An isoleucine on a helix of KhpA, an RNA-binding protein from Verrucomicrobiae, lies where all three CDR loops of the starting nanobody meet. Beside it, a hydrophobic groove runs between the target's helices and the edge of a strand.

The target sequence is: MQKYVEFVIKGLVENPDAMQIETEEKEGLTVFKVKLHPDDMGKVIGKQGNTINAIRGLLQAGSAKVNERCALEVTELEV

The starting nanobody is: QVQLVESVGGLVQPGDSLRLSCAASGPTSKIFTMAWFRQVPGKEREFVSHIFRNGFTEYADSVEGRFTISRDSAKRTVYLQMNTLAPEDTAAYYCAASKKIPFDPDHEEFYDSWGQGTLVTVSS

Predicted complex (target, then binder):
């Protein structure tokens, strides 16, 4: 899941080399913690939320396939 | 460190409108998301609405079309306009803030700061 999330988000942003990703696991929940360049925060939302909704759908499908709950958090890098 | 202060709620009749506000203070430049949650006594806190720094808004299905989230130009105050109120809307309403984009809006751990809550009662 982490490599998949990383690949998708890197394809959406203009500063992929600045992206950081960490994984936190607790009690059956896997949390992907992504930090993006400030200019890329809107890229993961998209117009009228189309991109964020697509990412939610991918997370939901992936969670079902691996039988594990997954969550995503995105923050700005401190630049 | 960010502090959130909600306006006073109230007691209203079914069909009435009420507007809540939440003023943020402290290091507010890092806030990306502001949100409203509500809690009926004895139940878990539930998502109502959020607004992102870029203006994108989302609503829980139970309030969509009746409630509107907005903010002032300084992005320090968020508002919740509640129209067509029903007894089911009776709850303590909480303002919340985060530096993160929530991909699961129901995820309370996502929020860094919370207000003390304000009671809204819609008579039955």
């Amino acid at each position: 899941m982490q490599k998949y999330v990383e690949f998708v988000i890197k394809g959406l942003v203009e500063n992929p080399d600045a992206m950081q990703i960490e994984t936190e696991e607790k009690e059956g929940l896997t949390v992907f913690k992504v930090k993006l360049h400030p200019d890329d925060m809107g890229k993961v939302i998209g117009k009228q939320g189309n991109t964020i909704n697509a990412i939610r759908g991918l997370l939901q499908a992936g969670s079902a396939k691996v039988n594990e709950r997954c969550a995503l958090e995105v923050t700005e890098l401190e630049v | 460190q960010v502090q959130l202060v909600e306006s006073v709620g109230g007691l209203v009749q079914p069909g009435d409108s009420l507007r809540l506000s939440c003023a943020a203070s402290g290091p507010t430049s890092k806030i990306f998301t502001m949100a409203w949650f509500r809690q009926v006594p004895g139940k878990e806190r539930e998502f109502v609405s959020h607004i992102f720094r870029n203006g994108f808004t989302e609503y829980a299905d139970s309030v969509e079309g009746r409630f509107t989230i907005s903010r002032d130009s300084a992005k320090r105050t968020v508002y919740l306009q509640m129209n067509t109120l029903a007894p089911e809307d009776t709850a303590a309403y909480y303002c919340a803030a985060s530096k993160k984009i929530p991909f699961d809006p129901d995820h309370e751990e996502f929020y860094d700061s919370w207000g003390q809550g304000t009671l809204v009662t819609v008579s039955s």

The structures and every shift in binding described here come from computation, not experiment. Residues are numbered sequentially along each chain, not by an antibody scheme.

That isoleucine is target I45, and the binder surrounds it with F32 from CDR1, F52 and F56 from CDR2, and I101 from CDR3. Binder F103, also in CDR3, occupies the groove. At the margins, binder R53, E58, K100 and E109 form salt bridges with target E76, R56, E73 and K26, respectively. Each candidate is compared with the baseline, the best design so far.

The first candidate, F103L, performs about as well as the baseline in silico. The phenylalanine lies against target V44, I52, I55, L72 and V74, and its backbone hydrogen-bonds to R56. Leucine keeps that bond, trades V44 and V74 for packing on R56 and L59, and adds a backbone hydrogen bond with L72. Other contacts shift too, including loss of the salt bridge to target E76. Gains and losses seem to cancel, and F103 stays.

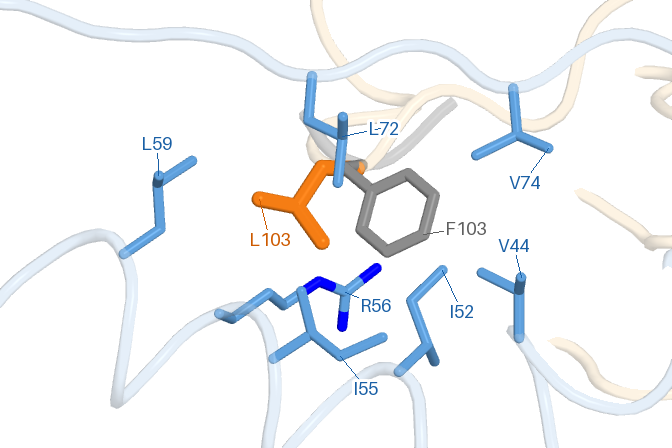
F103L among target V44, I52, I55, L59 and L72, with the old side chain gray, the new one orange and target residues blue. These views use one predicted model apiece and draw its polar contacts as dashes; the text follows the consensus of the predictions, so the two can differ.

I101T is predicted to destabilize the complex severely. Isoleucine covers target M41, I45 and V74 while its backbone pairs with that of V74. The variant has no reliable pose, but a smaller, partly polar side chain is plausibly a poor cover for this greasy patch.

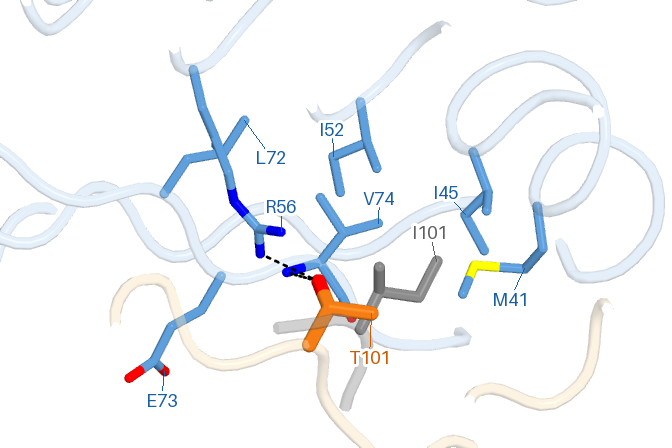
I101T, shown with target residues including M41, I45 and V74.

F103K also falls far below the baseline in silico, and its binding mode is uncertain. Putting lysine where the ring sat would bury a charge among aliphatic side chains, close to the positive target R56, which is the likely cost.

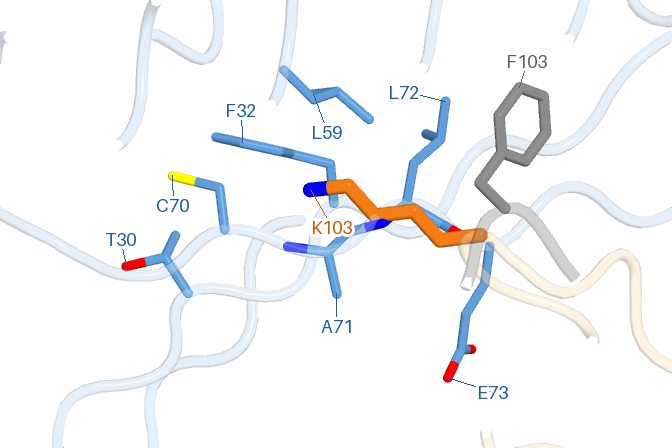
F103K laid onto the baseline pose, with target L59, C70, A71 and L72.

With F103W, the predicted complex is much less stable. Tryptophan retains all of phenylalanine's partners and adds packing on target R56 and L59, so the contacts do not explain the loss. The larger ring may crowd the groove or strain the loop.

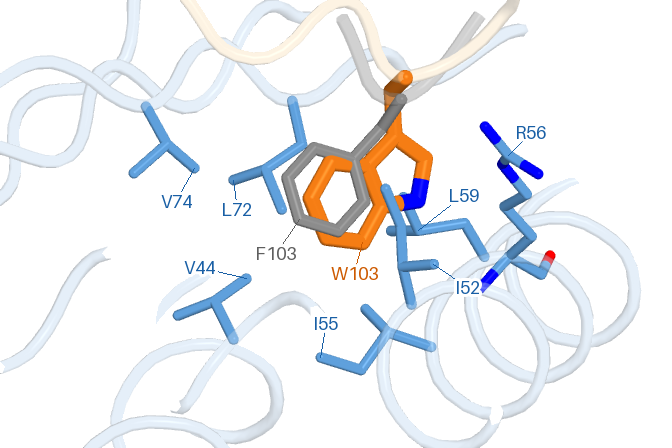
F103W among target V44, I52, I55, R56, L59, L72 and V74.

I101L underperforms heavily in silico, leaving no dependable model of the complex. Leucine matches isoleucine in size and greasiness but branches one carbon farther out. That suggests the surface formed by target M41, I45 and V74 is sensitive to shape, or that beta branching helps hold the binder backbone against the strand.

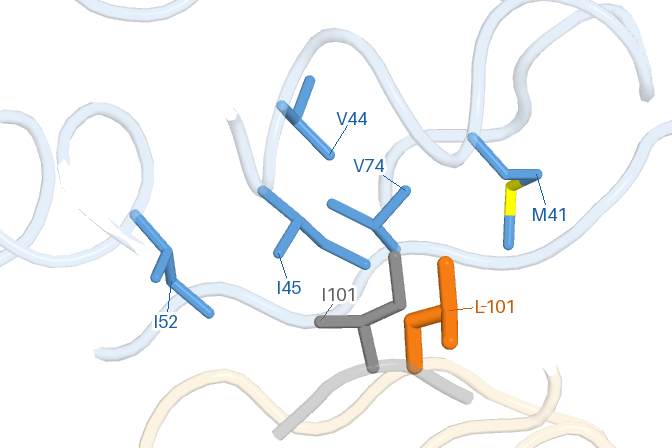
I101L laid onto the baseline pose, beside target M41, V44, I45, I52 and V74.

In CDR2, F56D is predicted to destabilize the complex greatly. The ring rests on target I45 and on Q48 and G49 in the adjoining loop, where glycine allows a flat group to approach closely. The variant cannot be placed with confidence, but a short, charged aspartate presumably cannot replace that packing.

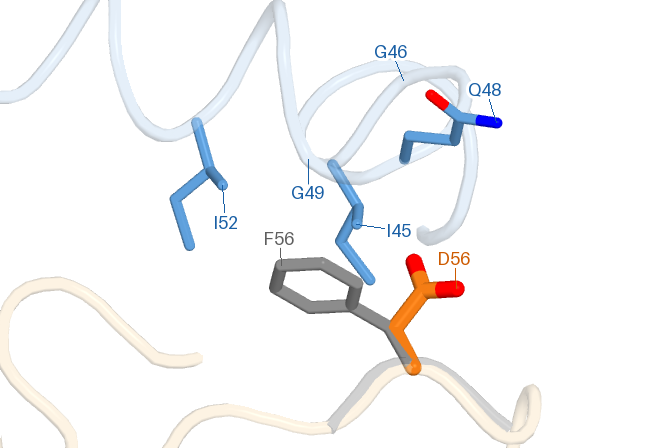
F56D laid onto the baseline pose, near target I45, G46, Q48, G49 and I52.

K30D/F52H/R53N trails the baseline by a wide computed margin and has no clear pose. In the baseline, binder K30 only grazes target E78, F52 packs against I45 and I52, and R53 pairs with E76. A more polar ring and less positive charge near the target's acidic tail could both hurt, but their effects cannot be separated.

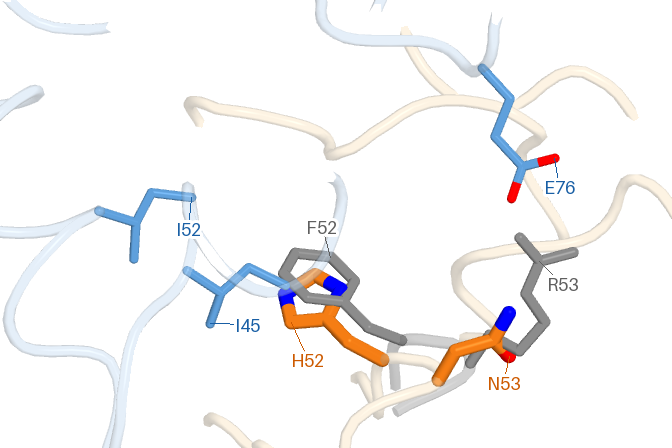
F52H and R53N with target I45, I52 and E76.

K30R/F32Y/F103H likewise underperforms badly in silico, without a trustworthy pose. It alters the ring lying on target M41 and I45 as well as the one in the groove. Polar histidine in that hydrophobic groove is a reasonable suspect, though nothing here isolates it. The starting design is still the baseline.

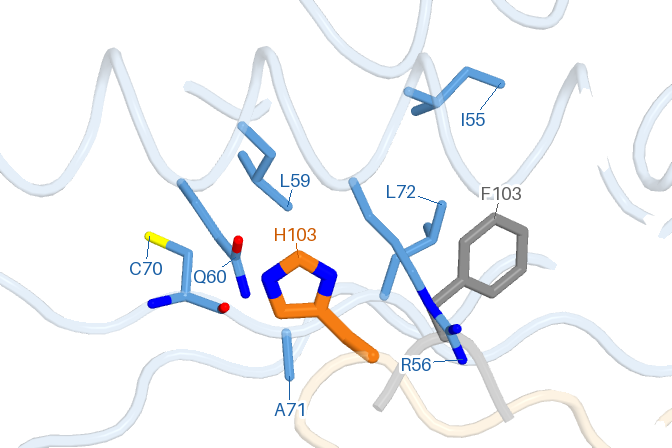
F103H with target residues including I55, R56, L59 and L72.

H107Y, in CDR3, is predicted to stabilize the complex. Histidine only brushes target L29, a strand residue, whereas tyrosine packs against it. The larger ring probably covers a hydrophobic surface that histidine leaves exposed. Y107 joins the baseline.

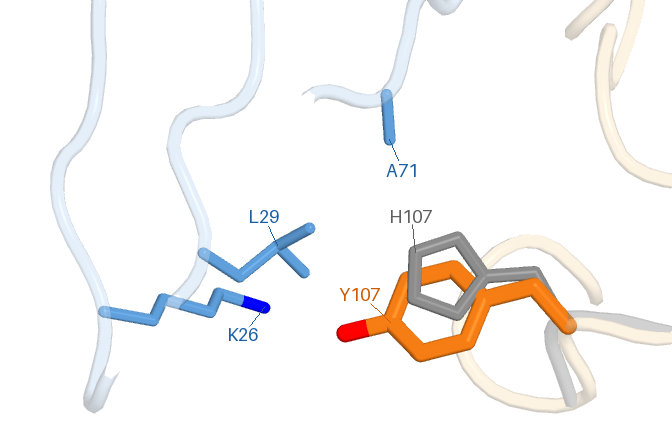
H107Y beside target K26, L29 and A71.

D104Q outperforms that new baseline in silico. The CDR3 aspartate has no steady partner, but glutamine lies against target A71 and hydrogen-bonds to the backbone of L72. Its extra length and amide donor seem suited to a strand edge, where a carboxylate could only accept hydrogen bonds. Binder F110 also gains packing on target V31, A71 and L72. Q104 is carried forward.

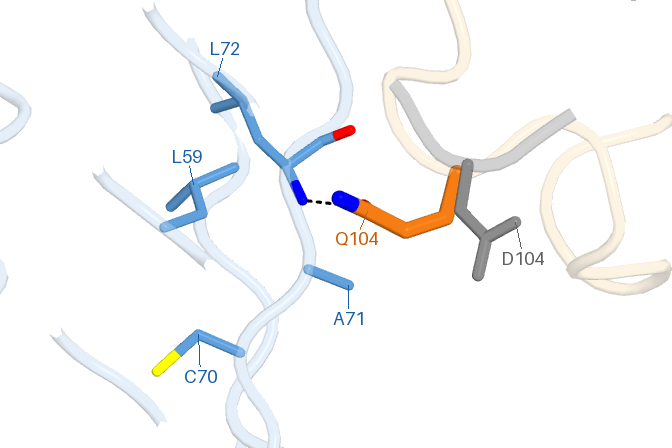
D104Q beside target L59, C70, A71 and L72.

R53H/K99L/K100M is predicted to destabilize the complex sharply. In CDR3, position 99 remains marginal, and methionine preserves the packing of K100 on target E73 and T75. However, H53 loses the salt bridge to target E76, and binder E109 loses its bridge to K26. Removing three positive charges near an acidic stretch of the target may be the shared problem.

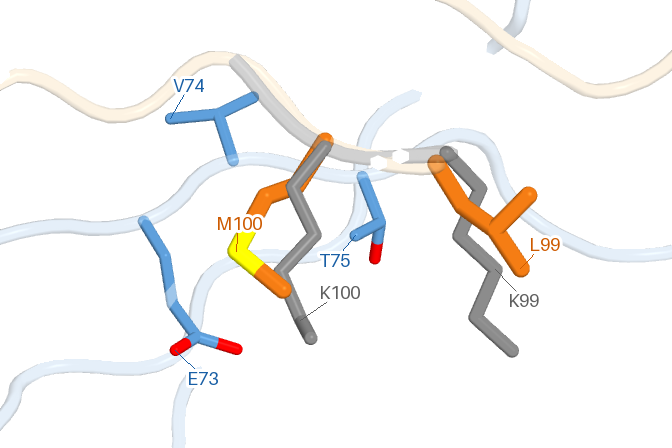
K100M and K99L along target E73, V74 and T75.

F32Y/D106E/E109L comes out ahead in silico. Tyrosine keeps the packing on target M41 and I45, and CDR3 position 106 still has no steady contact. L109 gives up the salt bridge with target K26 and rests against E27 instead. Binder Y107 gains target A71, while F56 and F110 lose contact with target I52 and L72, respectively. These exchanges do not single out a cause, and all three substitutions enter the baseline.

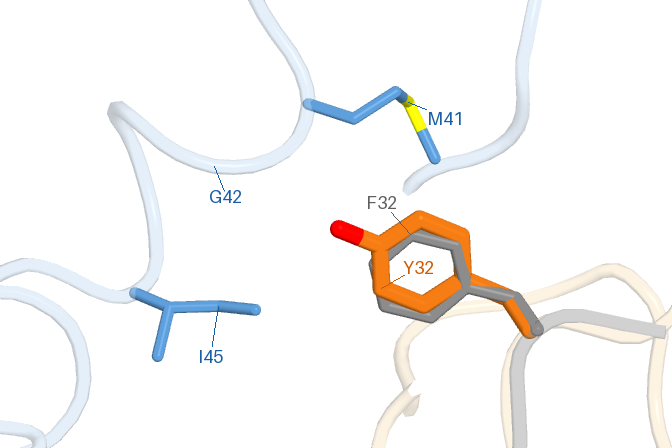
F32Y against target M41, G42 and I45.

F52V underperforms in silico and is dropped. Phenylalanine spans target I45 and I52, whereas valine scarcely reaches I45. Binder F56 picks up I52, but Y32 loses I45. Hydrophobic character alone seems insufficient here without the reach of the ring.

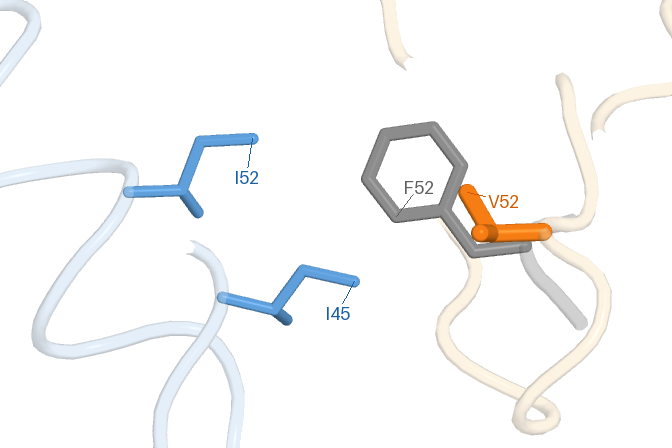
F52V facing target I45 and I52.

For R53S/E58S/I101L, the prediction is a large destabilization. The serines lose the CDR2 salt bridges to target E76 and R56, although binder K30 and Y32 now engage E76. Leucine keeps the contacts of I101 and adds packing on target V74, while Y32 leaves I45. Since I101L fares poorly alone, it may contribute alongside the lost charge pairs, despite its intact contacts.

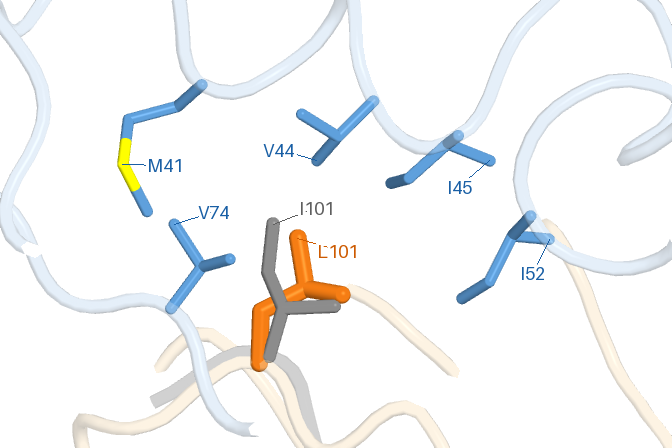
I101L among target M41, V44, I45, I52 and V74.

I101P performs far worse than the baseline in silico, and no convincing pose emerges. Isoleucine packs against target M41 and I45 and pairs its backbone with V74. Proline has no amide hydrogen and constrains the backbone, so it probably disturbs both the pairing and the packing.

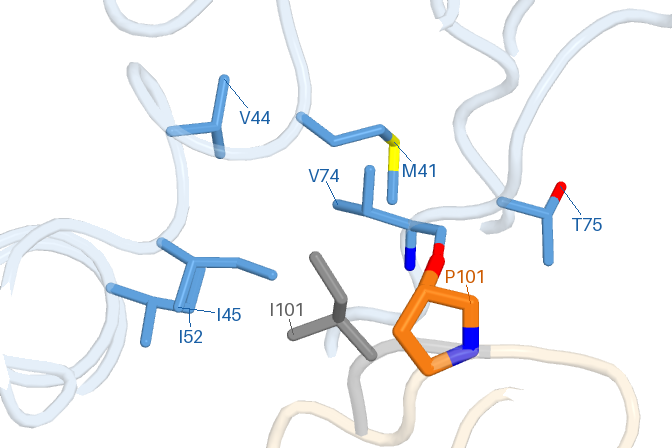
I101P with target residues including M41, I45, V74 and T75.

R53N/I101T/F103L is predicted to destabilize the complex, so the baseline stands. Asparagine loses the bridge to target E76, threonine loses M41, and leucine loses V44 and V74. Binder Y32 again swaps target I45 for a hydrogen bond to E76. The backbone hydrogen bonds at 101 and 103 survive, which suggests they cannot make up for thinner side-chain contacts. Why the loss is milder than for I101T alone is unclear, though the baselines differ.

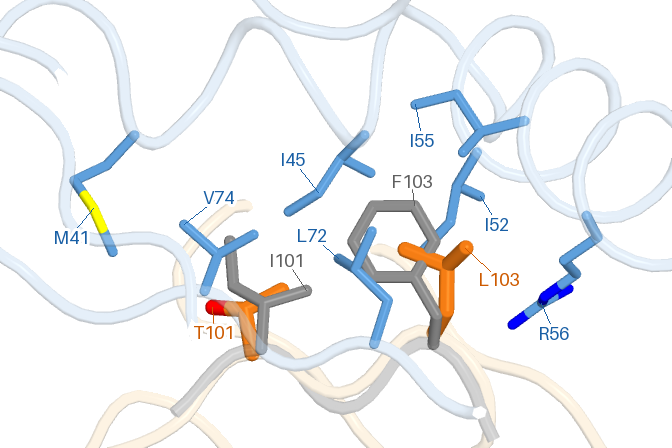
F103L and I101T with target M41, I45, I52, I55, R56, L72 and V74.

The best design overall is F32Y/D104Q/D106E/H107Y/E109L, which far outperforms the start in silico and has a confidently modelled interface.

Its sequence is: QVQLVESVGGLVQPGDSLRLSCAASGPTSKIYTMAWFRQVPGKEREFVSHIFRNGFTEYADSVEGRFTISRDSAKRTVYLQMNTLAPEDTAAYYCAASKKIPFQPEYELFYDSWGQGTLVTVSS

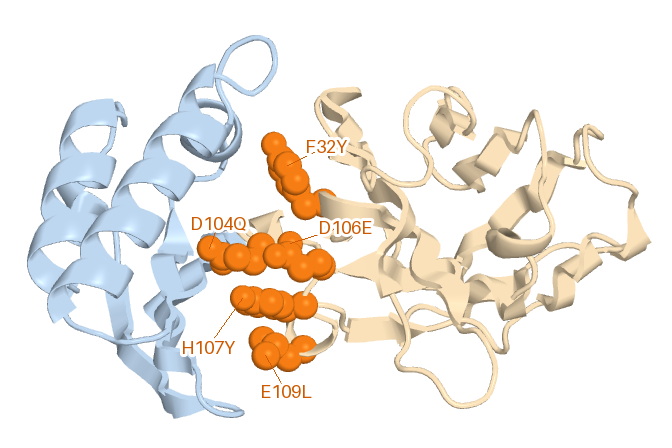
The final complex, with the target pale blue, the binder pale orange and the side chains that differ from the start as orange spheres.

The predictions favor a binder that covers target I45 and the neighboring groove with well-fitted hydrophobic side chains. On the binder, that means isoleucine at 101, phenylalanine at 52 and 56, and phenylalanine or tyrosine at 32. Position 103 suits phenylalanine, with leucine about equal as a single substitution. The CDR3 backbone should stay free to pair with target L72 and V74.

Around this core, the predictions favor extending CDR3 across the target's strands, with glutamine at 104 reaching the L72 backbone and tyrosine at 107 covering L29. They also support keeping binder R53 and E58 opposite target E76 and R56, although these are only ever replaced alongside other residues. They disfavor charge at 56 or 103, tryptophan at 103, a small side chain at 52, and threonine, proline or even leucine at 101.